# Tuning a minibinder against a periplasmic heavy metal sensor

The surface this binder covers is largely helical, with methionine, leucine and phenylalanine side chains lying among lysines and glutamates. It belongs to a periplasmic heavy metal sensor from Ignavibacteria, and the sequence here may be just one domain of that protein.

Target: MLHKNLLTILSVFMLLTSVLAQRHERMKPMQKMEELRKIKLIEILQMNEETSVKFFTRRYEHMKRIENLNQTGKEKMDQIDELLTGQKENSDQVLKKAIDEYLQIQENIMRERQNFLKSATEILTIEQMGKLVVFEEKFRNEVSGLLFRERFKKQRDN

Starting minibinder, 71 residues: VRSVREVIELMIDFLLEHMPQTEEVREVIAFLEVLADDDDVEGLDPDGIREIVAFFLGDFDEDMDDYLARR

The binder meets the target mainly through its second and third helices. Each candidate adds several mutations to the parent sequence, meaning the best design so far. Nothing here is measured in a lab: all structures and binding effects are computational predictions.

## E27S, L44E, G48A and F55L

Do these mutations improve or worsen predicted binding? They worsen it.

In the parent, binder Glu27 forms a salt bridge with target Lys32, which serine cannot keep. Phe55, on the third helix, rests against target Phe135, Lys138 and Phe139. The candidate has no reliable modelled pose, so its new contacts are unknown, and it is dropped.

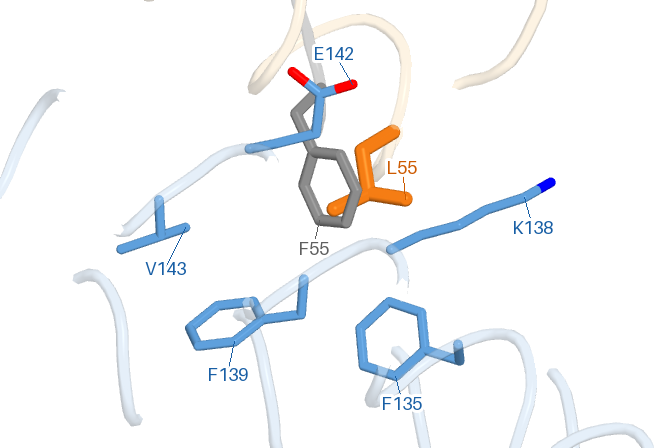
F55L near target Phe135, Lys138 and Phe139, with the old side chain gray, the new one orange and target residues blue. Here and below, any dashes link polar atoms that lie close in one sampled model; the text counts only contacts that most of the models share.

## E24H, A30V, D37N and F56Y

Does this set improve predicted binding? No, it makes it far worse.

Binder Glu24 gives up its salt bridge to target Lys40. Phe56, which lies against target Met33, Leu36, Lys40 and Phe139, acquires a hydroxyl that may be awkward in such greasy surroundings. With no dependable pose, that remains a guess. The parent stays.

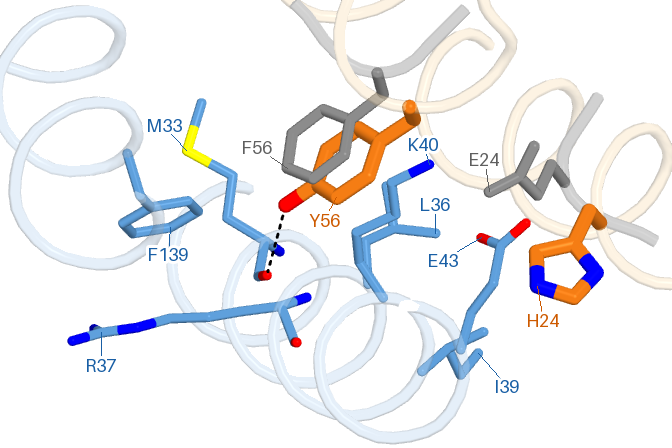
F56Y and E24H beside target Met33, Leu36, Lys40, Glu43 and Phe139.

## E24L, V28H, F31Y and F56L

How does predicted binding shift, if at all, with these mutations? Sharply downward.

Binder Phe31, on the second helix, normally covers target Lys32, Met33 and Leu36. This candidate adds a polar group there, shrinks Phe56 and removes the charge at position 24. It finds no convincing pose, the cause cannot be singled out, and nothing is kept.

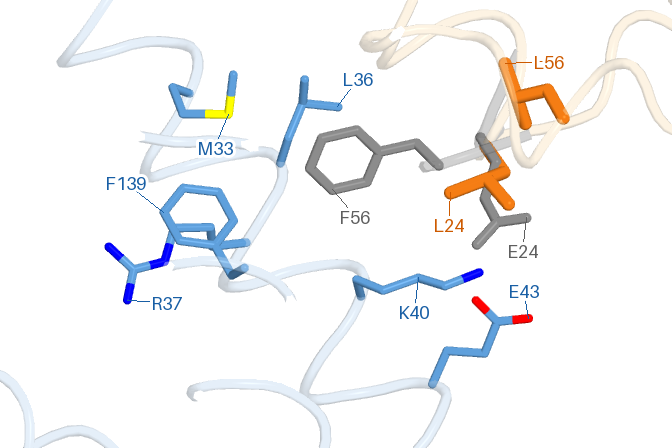
F56L and E24L, laid onto the parent's pose, near target Leu36, Lys40 and Phe139.

## V34L, L35I and F56Y

We need a binder at least as good as the parent. Does this candidate clear that bar? No, it is predicted to fall far short.

Binder Val34 and Leu35 both touch target Pro29. Their replacements stay hydrophobic but change shape, and tyrosine again takes position 56. Conservative as this looks, the binder cannot be placed with confidence, and the parent stands.

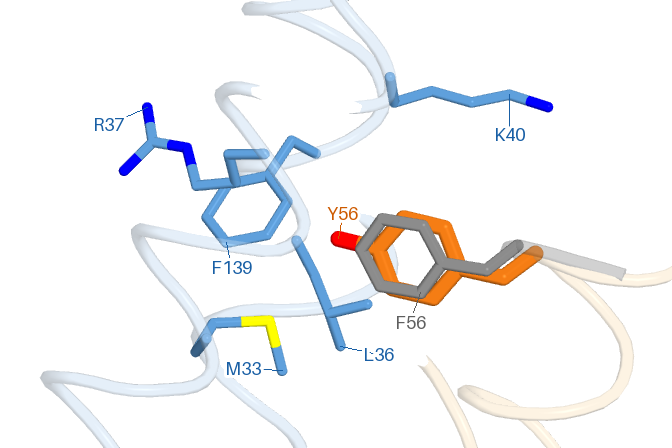
F56Y, laid onto the parent's pose, among target Met33, Leu36, Lys40 and Phe139.

## V34F, D38L and F55Q

Are these mutations an improvement? No, they bring a large predicted regression.

Binder Val34 and the loop residue Asp38 both meet target Pro29, and both become bulkier. Phe55 turns polar where it faces two target phenylalanines, which plausibly costs hydrophobic contact. There is no trustworthy pose to check this against, and the set is discarded.

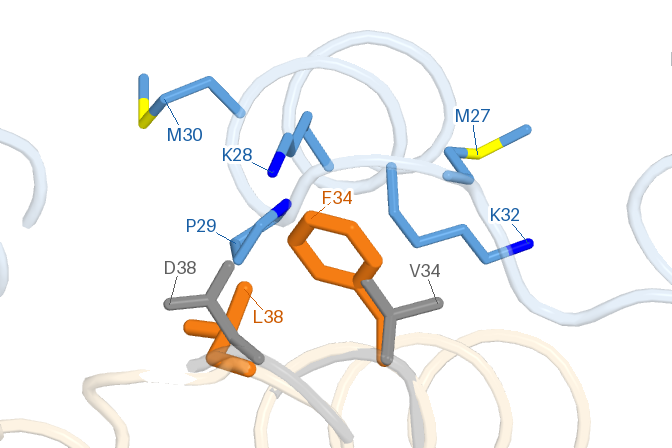
V34F and D38L, laid onto the parent's pose, near target Lys28, Pro29 and Lys32.

## E24M, V34M, E51Y and I52F

Do these substitutions help or hurt predicted binding? They help.

The pose shifts. Binder Met24 trades a salt bridge for contact with target Leu36, Ile39 and Lys40, and removes a negative charge near target Glu43. Met34 extends its reach to target Met27. Tyr51 hydrogen-bonds to target Glu142, while Phe52 settles against target Met33, Leu36 and Val143, where isoleucine touched Met33 and Leu146.

Fuller coverage of the hydrophobic surface is a likely explanation, though no single mutation can claim it. This becomes the parent sequence.

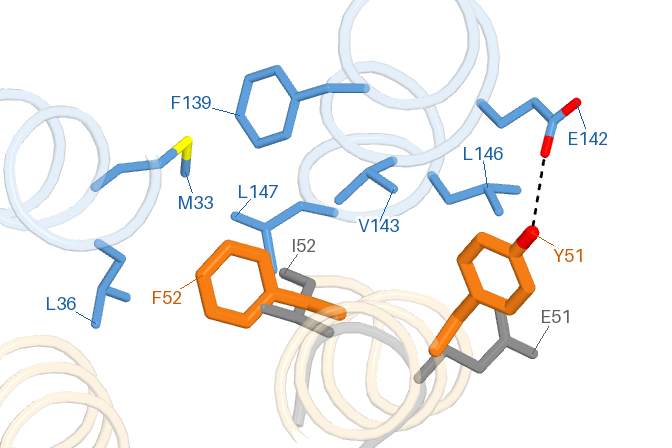
I52F and E51Y with target Met33, Leu36, Glu142, Val143 and Leu146.

## L16R, M24L, G43E and D45N

Does this combination improve predicted binding? No, it is roughly neutral.

Binder Leu24 keeps only target Ile39 of methionine's partners, while the new Glu43 in the binder's loop forms a salt bridge with target Arg151. Asn45 loses contact with target Arg149, and position 16 stays off the interface. Gains and losses may cancel, and the parent is retained.

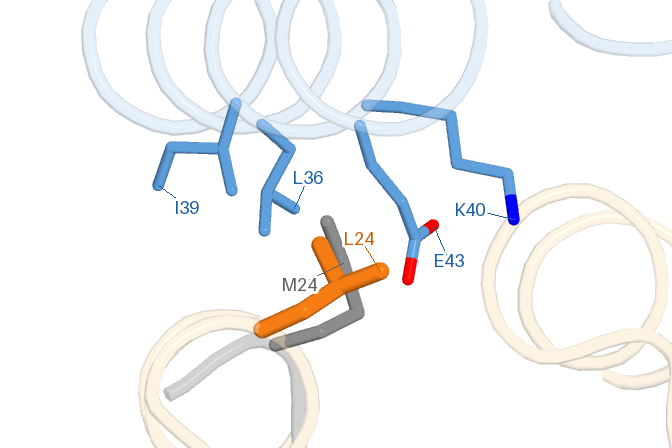
M24L beside target Leu36, Ile39 and Lys40.

## A30E, D38M and G43R

Which way, if any, does predicted binding move with this trio? Upward.

Binder Ala30 only grazes target Lys32, but glutamate reaches it and forms a salt bridge. Met38 exchanges aspartate's salt bridge with target Arg151 for nonpolar contact with Pro29 and Phe148. Arg43 moves its backbone hydrogen bond from target Arg151 to Arg149 and sits near target Arg26, a like charge that the other changes may outweigh. All three mutations carry forward.

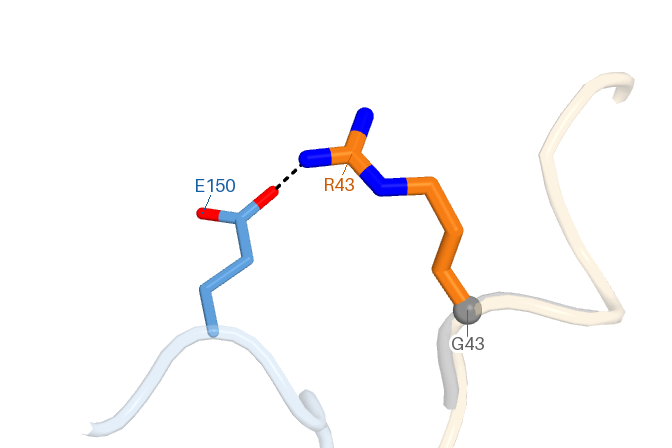
G43R near target Glu150, with the old binder laid onto the new pose.

## E27K, D40M, L44W and F56Y

Does this candidate at least match the parent? No, predicted binding falls well below it.

Binder Lys27 pairs with target Glu35 in place of Lys32. Met40 and Trp44 add loop contacts, but Tyr56 loses target Phe135, Phe139 and the backbone hydrogen bond to Lys40. Binder Tyr51 also loses its hydrogen bond to target Glu142. The loop's gains seem unable to offset losses along the helices, so the parent stays.

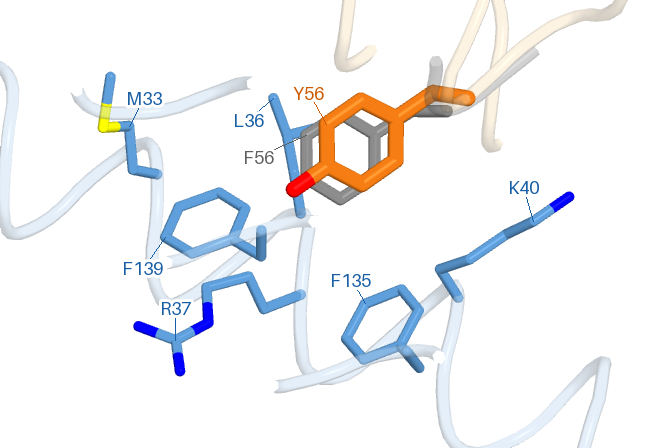
F56Y with target Leu36, Arg37, Lys40, Phe135 and Phe139.

## D45N, Y51R and F55L

Do these changes represent an improvement? Yes, a predicted one.

Binder Arg51 replaces tyrosine's hydrogen bond to target Glu142 with a salt bridge, a natural fit for an acidic neighbor. Asn45 hydrogen-bonds to the target backbone at Gly145 and Leu146. Leu55 lets go of target Val143 but keeps Phe135, Lys138 and Phe139, so a ring appears unnecessary there.

F55L earlier appeared in a losing set and D45N in a neutral one, a reminder that each outcome belongs to the whole combination. This is the new parent.

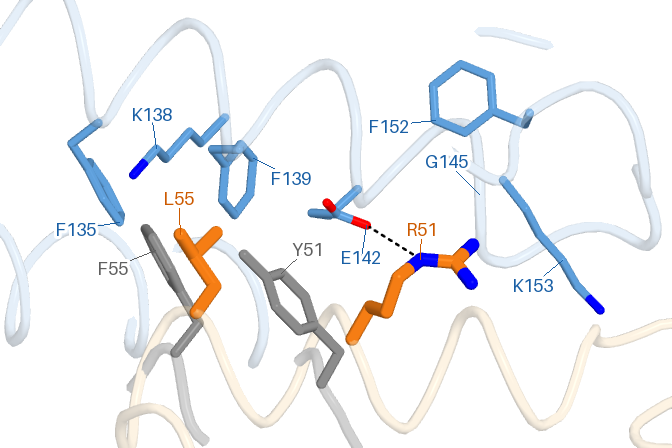
F55L and Y51R beside target Phe135, Lys138, Phe139 and Glu142.

## D13E, E23Y, E27N and F56L

Is predicted binding better or worse with these mutations? Better.

Binder Tyr23 leans on target Ile39, which glutamate hardly reached. Asn27 holds target Lys32 with a hydrogen bond in place of a salt bridge, and no longer puts a negative charge near target Glu35. Leu56 gives up target Phe135 and Phe139 but retains Leu36 and Lys40, and binder Phe52 gains contact with Leu36. Glu13 makes no lasting contact. All four are carried forward.

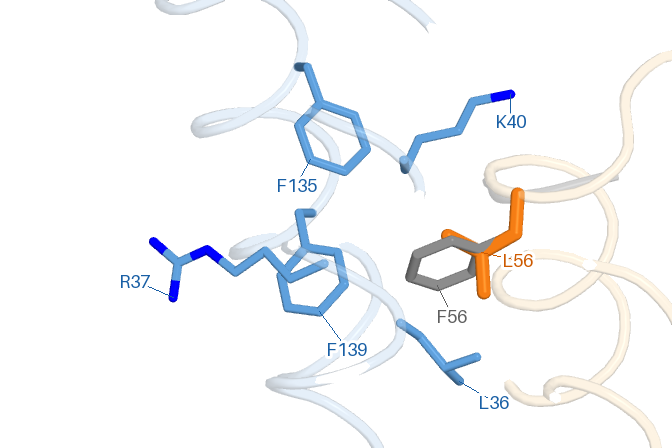
F56L among target Leu36, Lys40, Phe135 and Phe139.

## N27V, R51E, L55F and L56F

Does this set strengthen predicted binding? No, it weakens it.

Binder Val27 touches more of the target but cannot hydrogen-bond to Lys32. Glu51 turns the salt bridge with target Glu142 into a meeting of like charges. Phe55 has the same partners as leucine, and Phe56 regains target Phe139. The lost polar pairings probably matter more than the added bulk, and the parent is kept.

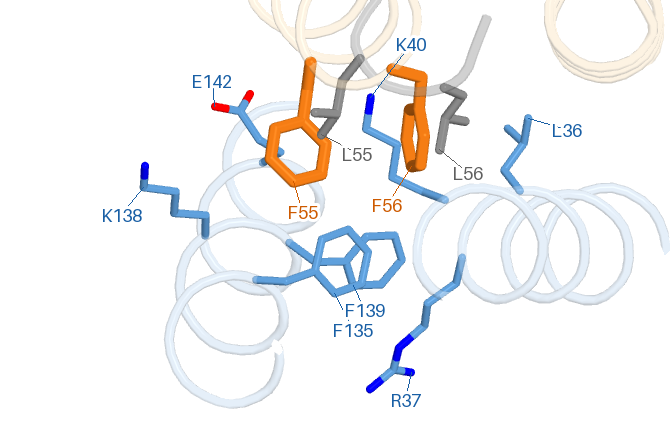
L55F and L56F with target Leu36, Lys40, Phe135, Lys138 and Phe139.

## M34T, I49F, R51T and L55N

How does predicted binding respond to these substitutions? It drops steeply.

Binder Thr34 loses target Met27 and Lys32, and Thr51 loses the salt bridge to Glu142. Asn55 hydrogen-bonds to that glutamate but abandons target Phe135, Lys138 and Phe139. Phe49 simply keeps isoleucine's contact with target Leu146. Small polar side chains seem to leave too much surface uncovered, and the candidate is dropped.

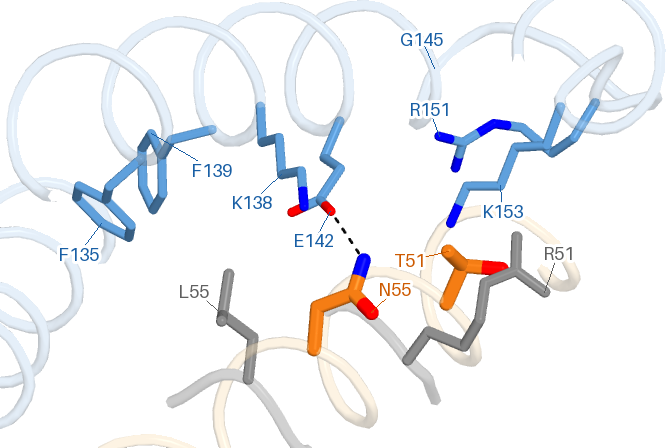
L55N and R51T near target Phe135, Lys138, Phe139 and Glu142.

## Y23L, M34F, R43V and F52Y

Is this candidate at least as good as the parent? No, it is predicted to be much weaker.

Binder Leu23 loses target Ile39, and Phe34 loses Met27 and Lys32. Tyr52 hydrogen-bonds to the target backbone at Met33 and Arg37 but slips off Glu142 and Leu146. Binder Asn27 also releases target Lys32. Val43 gains target Phe148 and removes a like-charge pairing, apparently too little to compensate. The parent stands.

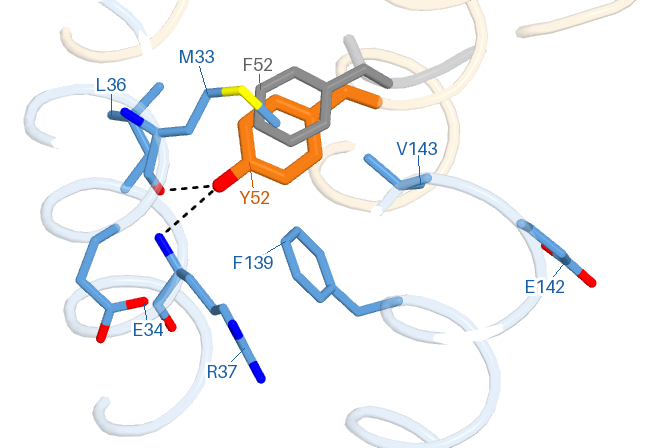
F52Y among target Met33, Leu36, Arg37, Phe139 and Val143.

## M24F, E30M, F31R and G48N

Do these mutations amount to an improvement? No, the prediction is a large regression.

E30M removes the salt bridge with target Lys32. F31R puts a positive charge beside that lysine, where a ring covered target Pro29, Met33 and Leu36. Either could be costly, but no credible pose emerges to show it, and none of the four is kept.

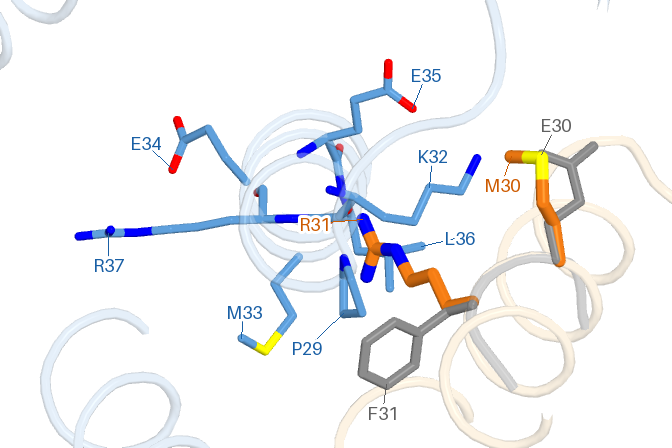
F31R and E30M, laid onto the parent's pose, near target Pro29, Lys32, Met33 and Leu36.

## M24L, F31W, E42K and L56N

Does this combination raise or lower predicted binding? It lowers it greatly.

Binder Trp31 keeps phenylalanine's partners, but Asn27 and Glu30 lie less closely against target Lys32, perhaps displaced by the larger ring. Leu24 loses target Lys40, and Lys42 has no stable partner. Asn56 keeps only the backbone hydrogen bond to target Lys40, and both it and binder Phe52 lose Leu36. The parent is unchanged.

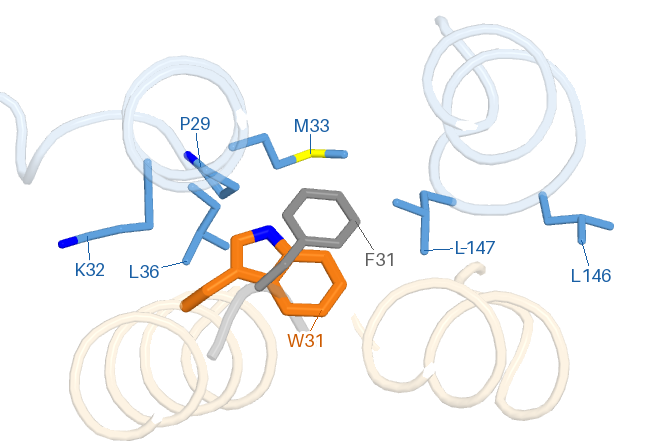
F31W against target Pro29, Lys32, Met33 and Leu36.

## E30M, M34R and I49Q

Do these changes improve predicted binding? No, they make it much worse.

The binder again loses its salt bridge to target Lys32. Arg34 brings a positive charge toward a lysine-rich stretch, and Gln49 puts a polar group where isoleucine met target Leu146. These are plausible causes only, since the pose is uncertain. The candidate is set aside.

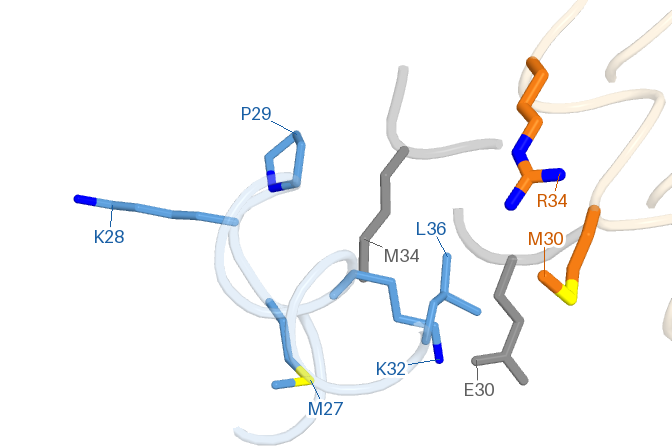
M34R and E30M, laid onto the parent's pose, near target Met27, Lys28, Pro29 and Lys32.

## What this target wants

The best design overall is the candidate that added D13E, E23Y, E27N and F56L. It is predicted to bind far better than the start, with a confidently modelled interface.

Final sequence: VRSVREVIELMIEFLLEHMPQTYMVRNVIEFLEMLADMDDVERLNPDGIRRFVALLLGDFDEDMDDYLARR

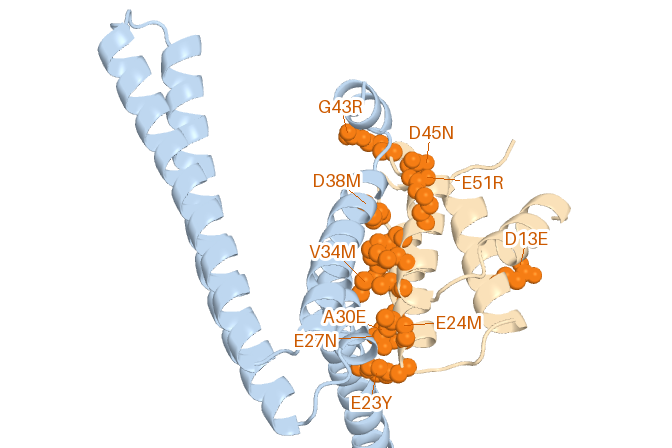
The final complex, with the target pale blue, the binder pale orange and side chains that differ from the start as orange spheres.

The predictions favor a hydrophobic center, with binder Phe31 over target Pro29, Met33 and Leu36, and Phe52 spanning Met33, Leu36, Phe139 and Val143. Leucines suffice at binder positions 55 and 56. Around them, flexible Met34 and Met38 cover target Pro29, Tyr23 and Met24 cover Ile39, and Ile49 meets Leu146.

At the edges they favor matched polar partners: binder Asn27 and Glu30 for target Lys32, Arg51 for Glu142, and Asn45 along the backbone at Leu146.

Because mutations always come in groups, the cautions are inferences. The predictions argue against tyrosine at binder positions 31, 52 and 56, tryptophan at 31, and phenylalanine at 34. They also disfavor small polar residues at 55 and 56, positive charge facing target Lys32, and negative charge facing target Glu142.